Engineer: The target is holo-[acyl-carrier-protein] synthase from the Terrabacteria group.

Target sequence: MITGIGVDIVDLARFDRAITRTPKLVPRLFAESERDLPLHSLAARFAAKEAVIKALGRADVVRAIDIEVVSDEHGNPSLHLHGAVAELAAQRGIRHWHLTMTHDAGVACAFVVAETEDAR

Starting nanobody, numbered sequentially along the chain: QVQLVESGGGVVQPGRSLRLSCAASGFTSMVTEMGWYRQAPGKQRELVASIIVIIGDTNYADSVKGRFTISRDNSKNTMYLQMNSLKPEDTAVYYCAKSPLLSAGGRIYWGQGTQVTVSS

Predicted starting complex, target first:
Amino acid sequence: MITGIGVDIVDLARFDRAITRTPKLVPRLFAESERDLPLHSLAARFAAKEAVIKALGRADVVRAIDIEVVSDEHGNPSLHLHGAVAELAAQRGIRHWHLTMTHDAGVACAFVVAETEDAR
Amino acid sequence: QVQLVESGGGVVQPGRSLRLSCAASGFTSMVTEMGWYRQAPGKQRELVASIIVIIGDTNYADSVKGRFTISRDNSKNTMYLQMNSLKPEDTAVYYCAKSPLLSAGGRIYWGQGTQVTVSS
Repeated sequence: MITGIGVDIVDLARFDRAITRTPKLVPRLFAESERDLPLHSLAARFAAKEAVIKALGRADVVRAIDIEVVSDEHGNPSLHLHGAVAELAAQRGIRHWHLTMTHDAGVACAFVVAETEDAR
Repeated sequence: QVQLVESGGGVVQPGRSLRLSCAASGFTSMVTEMGWYRQAPGKQRELVASIIVIIGDTNYADSVKGRFTISRDNSKNTMYLQMNSLKPEDTAVYYCAKSPLLSAGGRIYWGQGTQVTVSS
């Protein structure tokens, strides 16, 4: 059932200053197709990536690019995992990922739930 | 729970070298800044060197440029400060610090410090 929960909050002004001061962070964290998104969208996607690693409890095998946020035609976000992070999730029996994101009051927030198929 | 443990401090003669180590545990963030700070008696704590872990970018105080080198073990969670050509002015308690660079709060985690004394 639920095997992991993660939440992360990103201060938009701090995020903007950090990526402006250190532009090399952007290509390490975001695919080329994502880099033109508004600041609050980039920050929310970063919060989602952080929430995933908190739900897994590990950062050492995770590349941010391997945690993809994909929006449907209605703007509903979902998680697509790749590479080592996908393998880790499979090894832990995680079958379902749930994601919600929001921004308000100068922050972006993401909340993630990881579920196994079976109770353990 | 984040823990930072410094080691490698001691008493040395001017012109000699020391290597400080910082072991970090309990920290789950994909983008961090780590650094060394120092505090001499009666003085404010000052930045000595820092590194943005994921990209390897470094920064040094002018007083240590060319003499000190910050580095990180590729196996992660251990940071080093190589201190060459030590001077009496380098005498201080040295603190390891770590923060999640992009996540909200920007909280800095501190070690308990290791004493470095440079005297004849």

Analyst: All structures and outcomes here are computed predictions, with no binding measured.

Engineer: The binder's Val31, in CDR1, rests against target Leu29 and Phe46. In which direction does valine 31 to tyrosine push binding?

Analyst: Downward, in the prediction. Tyrosine keeps both contacts, reaches target Glu50 and hydrogen-bonds to the backbone of Ala64. Despite those additions, its ring may be too bulky here.

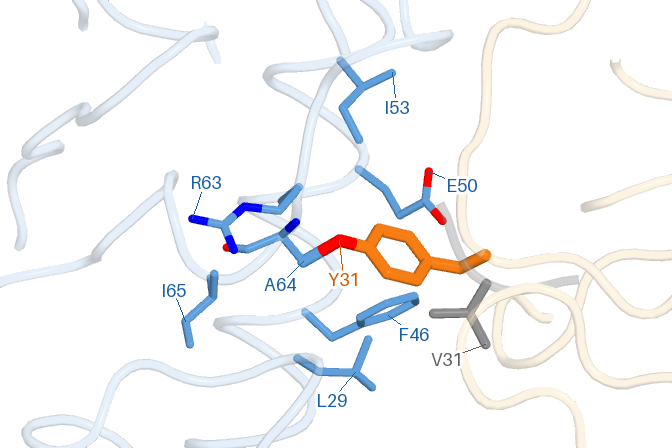
Valine 31 to tyrosine, with the old side chain gray, the new one orange, and target residues, including Leu29, Phe46 and Ala64, blue. In every panel, a dashed line is a polar contact in that particular model; the discussion ignores those that don't recur across predictions.

Engineer: In CDR3, Ser103 hydrogen-bonds to target Asp8 and, through its backbone, Arg14. How should serine 103 to arginine rank against the starting design?

Analyst: About level in predicted binding. Arginine forms a salt bridge with target Asp8 but sits near Lys54, whose like charge may cancel the benefit.

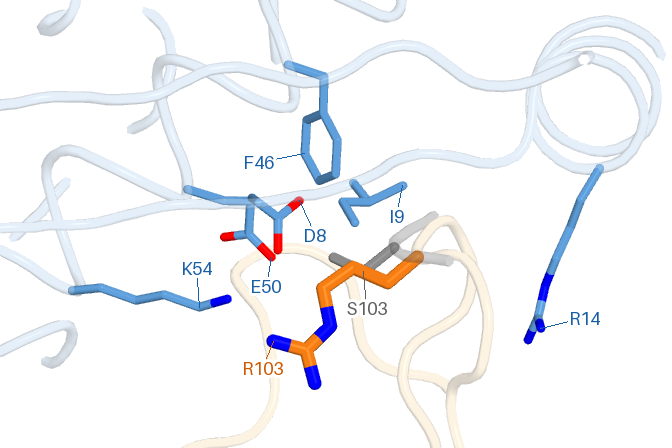
Serine 103 to arginine, with target Asp8, Arg14 and Lys54.

Engineer: The binder's Leu101 only grazes target Arg14, Arg21 and Leu25. Would you expect leucine 101 to glutamate to loosen the hold?

Analyst: Yes, the modelled hold loosens. Glutamate's backbone bonds to target Arg14, but no salt bridge forms, and binder Ala104 loses target Val10. Partly burying an unpaired charge may be the cost.

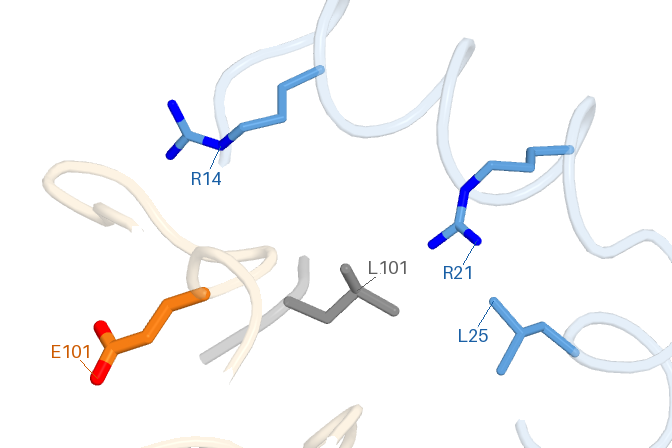
Leucine 101 to glutamate, near target Arg14, Arg21 and Leu25.

Engineer: Ser99 in CDR3 has no lasting contact with the target. Is the serine 99 to glutamate mutant predicted to be the better binder?

Analyst: Yes, predicted better, so it becomes the current lead. Glutamate forms a salt bridge with Arg14 on a target helix, which probably outweighs the lost bond from binder Ser103 to target Asp8. Binder Phe27 also gains contact with target Ile53.

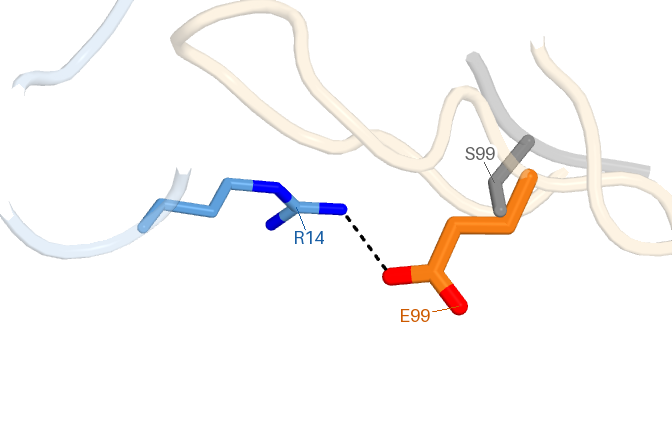
Serine 99 to glutamate, beside target Arg14.

Engineer: Ile55 in CDR2 lies against target Lys24, Leu25 and Arg28, while binder Ser103 keeps its backbone bond to Arg14. If I introduce isoleucine 55 to valine and serine 103 to leucine, does binding go down?

Analyst: No, predicted binding goes up, and both carry forward. Valine keeps the same partners, while leucine trades that bond for packing against target Asp8 and Glu50. Among other gains, binder Glu33 forms a salt bridge with target Arg21. Neither mutation can be credited alone.

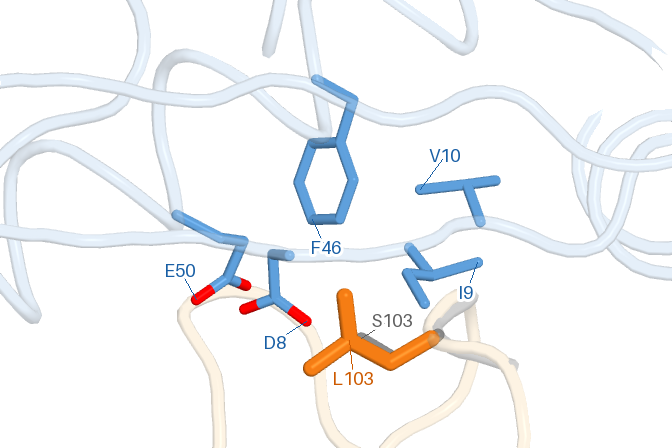
Serine 103 to leucine, with target Asp8 and Glu50.

Engineer: Binder Met30 nestles among target Phe46, Lys49, Glu50, Ile53 and Ala64, and binder Leu102 touches Phe15 and Phe46. Would a mutant with methionine 30 to leucine and leucine 102 to isoleucine lose grip?

Analyst: Yes, its predicted grip loosens sharply. Leu30 keeps the same partners and Ile102 adds target Val10 and Ala18, but binder Glu99 loses its salt bridge. Altered branching may disturb the fit at either position.

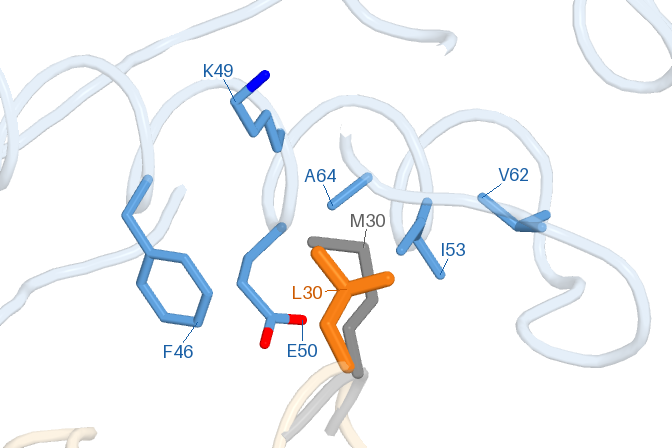
Methionine 30 to leucine, among target Phe46, Glu50 and Ile53.

Engineer: Binder Asp57 touches target Thr22 and pairs with Lys24's charge. Which way does aspartate 57 to tyrosine push binding, together with methionine 30 to valine in that helical pocket?

Analyst: Steeply downward, as modelled. Val30 retains only target Phe46 and the backbone bond to Glu50, while Tyr57 merely brushes target Arg21. Lost packing and the lost salt bridge could both contribute.

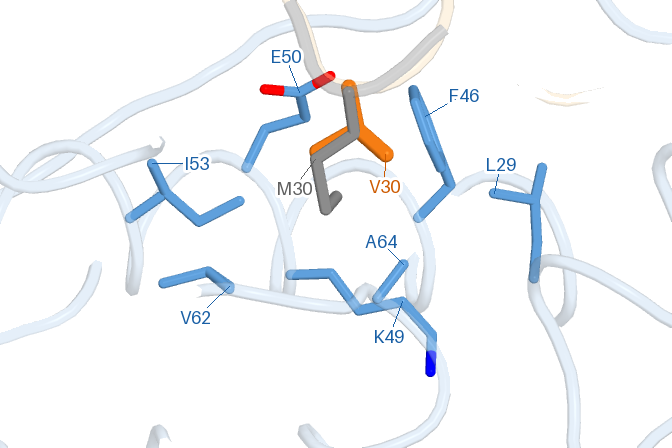
Methionine 30 to valine, among target Phe46, Glu50 and Ala64.

Engineer: Binder Phe27 leans on target Ile53 and Ala59, beside Met30's pocket. Where does phenylalanine 27 to leucine plus methionine 30 to tryptophan rank against the current lead?

Analyst: Far below it in predicted binding. Leu27 has no stable contact, while Trp30 reaches further, to target Arg63, Ile67 and the backbone of Val62. Crowding or the missing phenyl ring could be responsible.

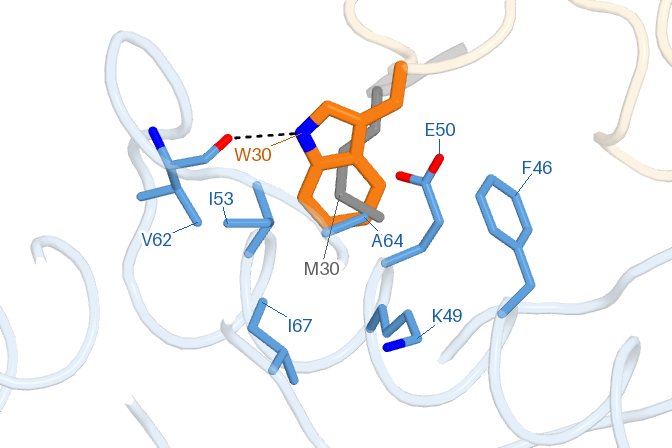
Methionine 30 to tryptophan, with target Ile53, Val62 and Ile67.

Engineer: The backbone of binder Pro100 hydrogen-bonds to target Arg14. Would you expect proline 100 to glutamine to loosen the hold?

Analyst: No, the expected hold is about the same, and proline stays. The bond persists, probably because it does not need a particular side chain.

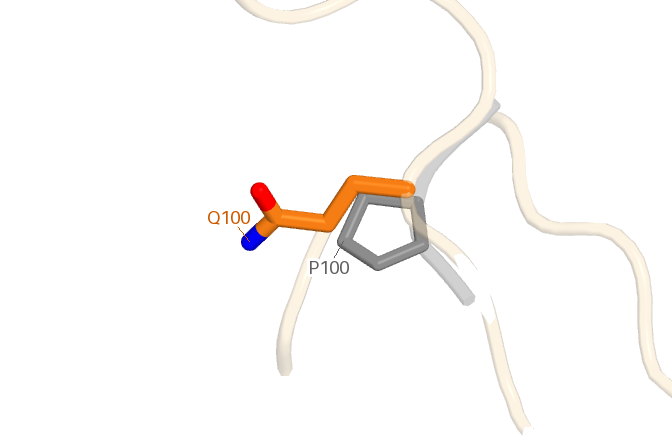
Proline 100 to glutamine, with no target residue close enough to draw.

Engineer: In CDR2, Ile52 touches target Thr22, and Ile54 meets Arg28 through packing and a backbone bond. Is isoleucine 52 to glutamine with isoleucine 54 to leucine predicted to bind better?

Analyst: No, predicted much worse. Gln52 shifts to target Leu25, while Leu54 keeps Arg28 and adds Leu25 and Leu29. Binder Phe27, Pro100 and Leu103 lose contacts, suggesting that the pair unsettles the other loops.

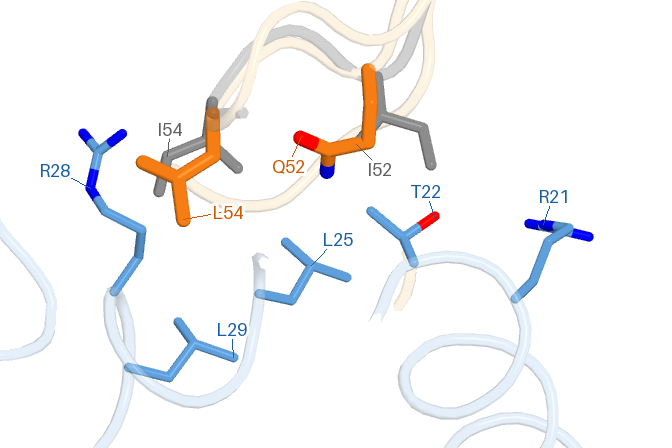
Isoleucine 52 to glutamine and isoleucine 54 to leucine, with target Thr22, Leu25 and Arg28.

Engineer: So if I introduce only isoleucine 54 to valine, at that contact with target Arg28, does binding go down?

Analyst: No, it holds roughly steady in the prediction, and the current lead stands. Valine preserves the packing and backbone bond, so isoleucine's extra carbon seems dispensable.

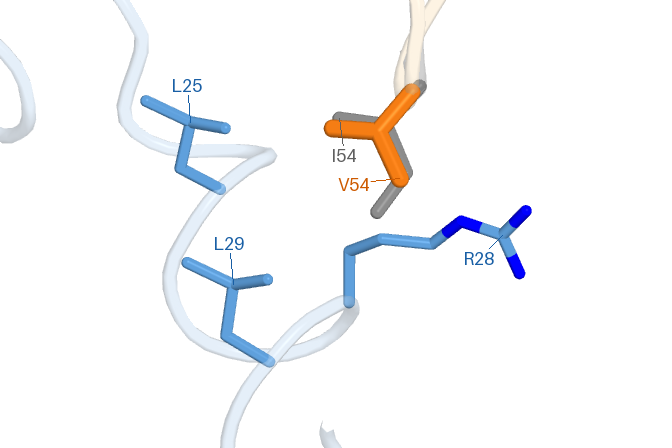
Isoleucine 54 to valine, near target Leu25, Arg28 and Leu29.

Engineer: Back to binder Met30, among target Phe46, Ile53 and their neighbours. With methionine 30 to tryptophan alone, would the nanobody lose grip?

Analyst: Yes, its computed grip loosens. Tryptophan again reaches target Val62, Arg63 and Ile67, but binder Phe27, Asp57 and Leu101 lose contacts, as though its bulk displaces them. The larger drop when Phe27 is also replaced suggests that ring matters too.

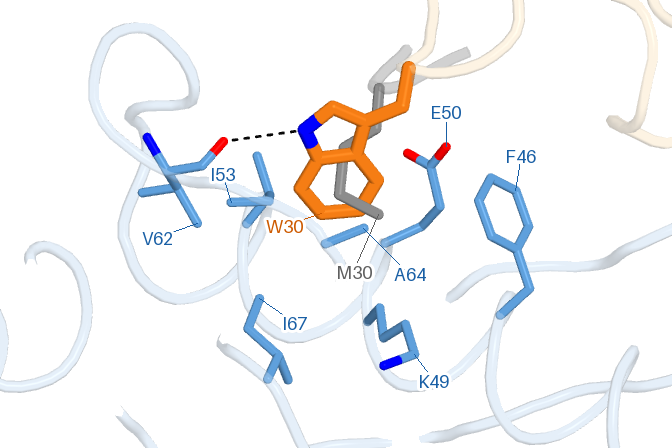
Methionine 30 to tryptophan, among target Phe46, Val62 and Ile67.

Engineer: Binder Leu102 sits against target Phe15 and Phe46. In which direction does leucine 102 to methionine push binding?

Analyst: Upward, by prediction, making this the current lead. Methionine keeps both rings, adds target Ala18 and makes a backbone-to-backbone hydrogen bond with Asp11, although binder Leu101 and Leu103 lose packing. Its flexible, unbranched chain may let the loop seat better.

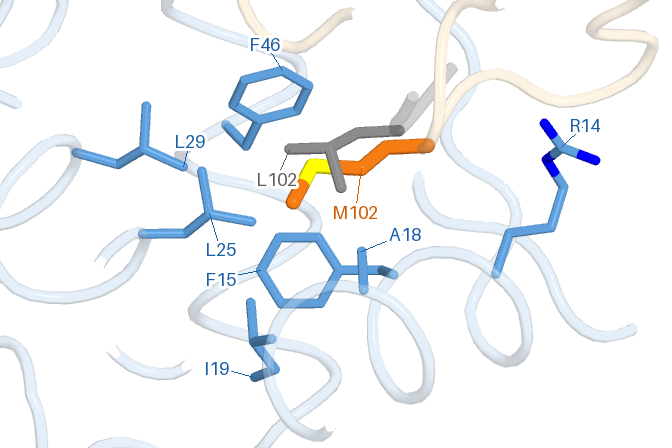
Leucine 102 to methionine, with target Phe15, Ala18 and Phe46.

Engineer: Binder Val55 contacts target Lys24, Leu25 and Arg28. How should valine 55 to asparagine rank against the current lead?

Analyst: Below it in modelled binding. Asparagine only skims target Thr22, Lys24 and Leu25. A polar amide probably suits this patch poorly, since leucine and the stems of lysine and arginine offer a greasy surface.

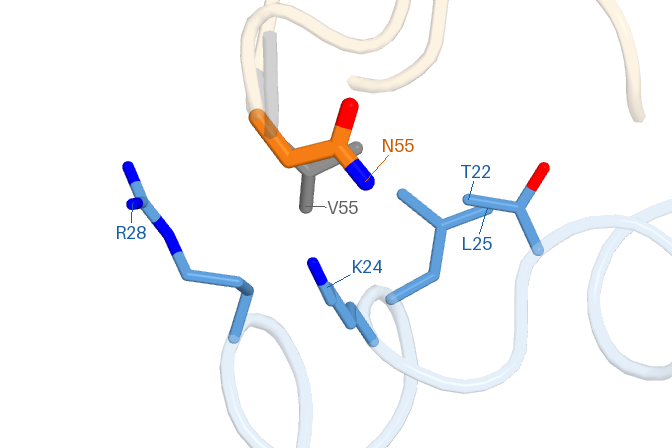
Valine 55 to asparagine, near target Lys24, Leu25 and Arg28.

Engineer: Binder Met102 touches target Phe15, Ala18 and Phe46. Would you expect methionine 102 to phenylalanine to loosen the hold?

Analyst: Yes, it is predicted to loosen. The ring adds target Val10 and Leu29, and the Asp11 bond survives, but binder Val31 loses target Leu25. The contacts don't readily explain the drop; a rigid ring may fit less comfortably.

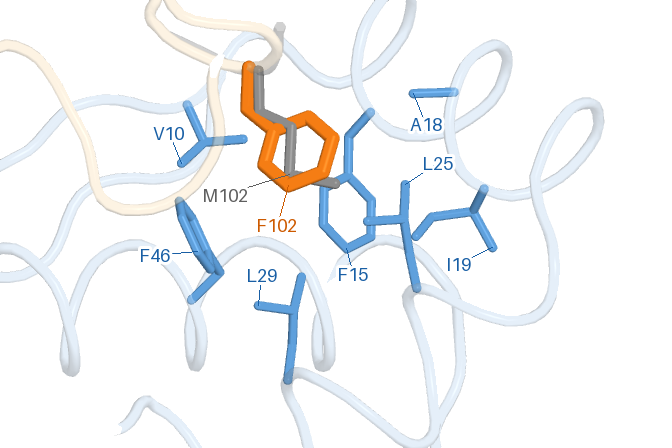
Methionine 102 to phenylalanine, among target Val10, Phe15, Leu29 and Phe46.

Engineer: Binder Val55 lies on target Lys24, Leu25 and Arg28, and binder Glu99 pairs with Arg14. Is valine 55 to glutamine with glutamate 99 to tyrosine predicted to be better?

Analyst: No, predicted far worse. Gln55 loses target Arg28, and Tyr99 offers Arg14 only a hydrogen bond. The binder's Asp57 salt bridge and the backbone bonds from Pro100 and Leu101 also vanish. Lost charge pairing probably contributes, though the mutations' effects cannot be separated.

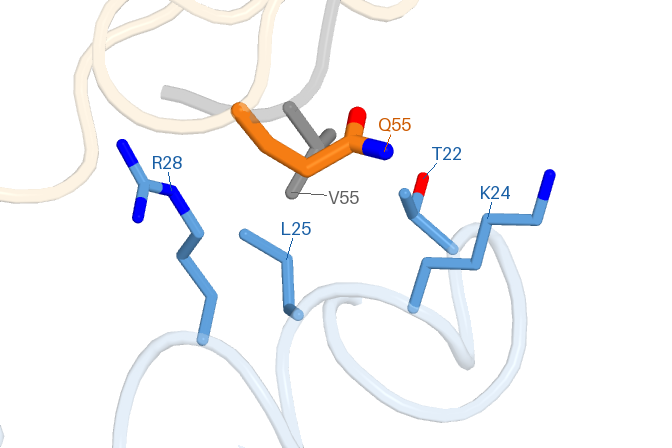
Valine 55 to glutamine, near target Lys24, Leu25 and Arg28.

Engineer: Which design ranks best overall?

Analyst: The one combining isoleucine 55 to valine, serine 99 to glutamate, leucine 102 to methionine and serine 103 to leucine. Its predicted binding is far better than the starting design's, and its interface is modelled with confidence.

Its sequence: QVQLVESGGGVVQPGRSLRLSCAASGFTSMVTEMGWYRQAPGKQRELVASIIVIVGDTNYADSVKGRFTISRDNSKNTMYLQMNSLKPEDTAVYYCAKEPLMLAGGRIYWGQGTQVTVSS

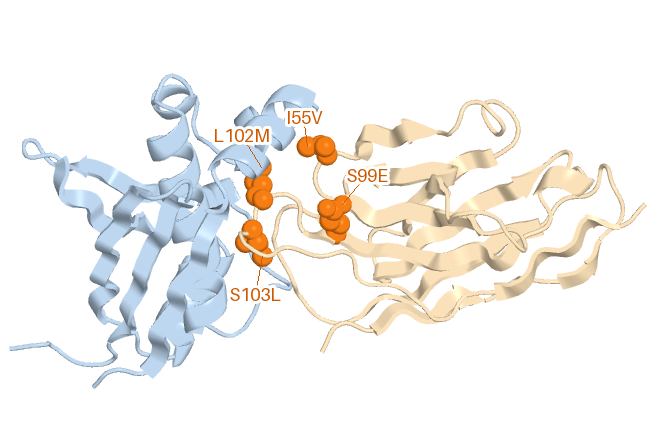
The final complex, with the target pale blue, the binder pale orange and the mutated side chains as orange spheres.

Engineer: What does this target want from a binder?

Analyst: The predictions favor flexible methionines at binder positions 30 and 102, in the pockets around target Phe46, supported by a ring at 27 and compact nonpolar side chains at 31 and 55. They favor glutamate at 99, facing target Arg14, while binder Glu33 and Asp57 pair with target Arg21 and Lys24. Binder positions 54 and 100 make backbone bonds and tolerate some change, and Leu103 is supported only alongside Val55.

They argue against large rings at binder positions 30, 31 and 102, polar amides at 55, and glutamate at 101. A side chain that touches more of this target often ranks lower, so fit and well-placed charge appear to matter more than size.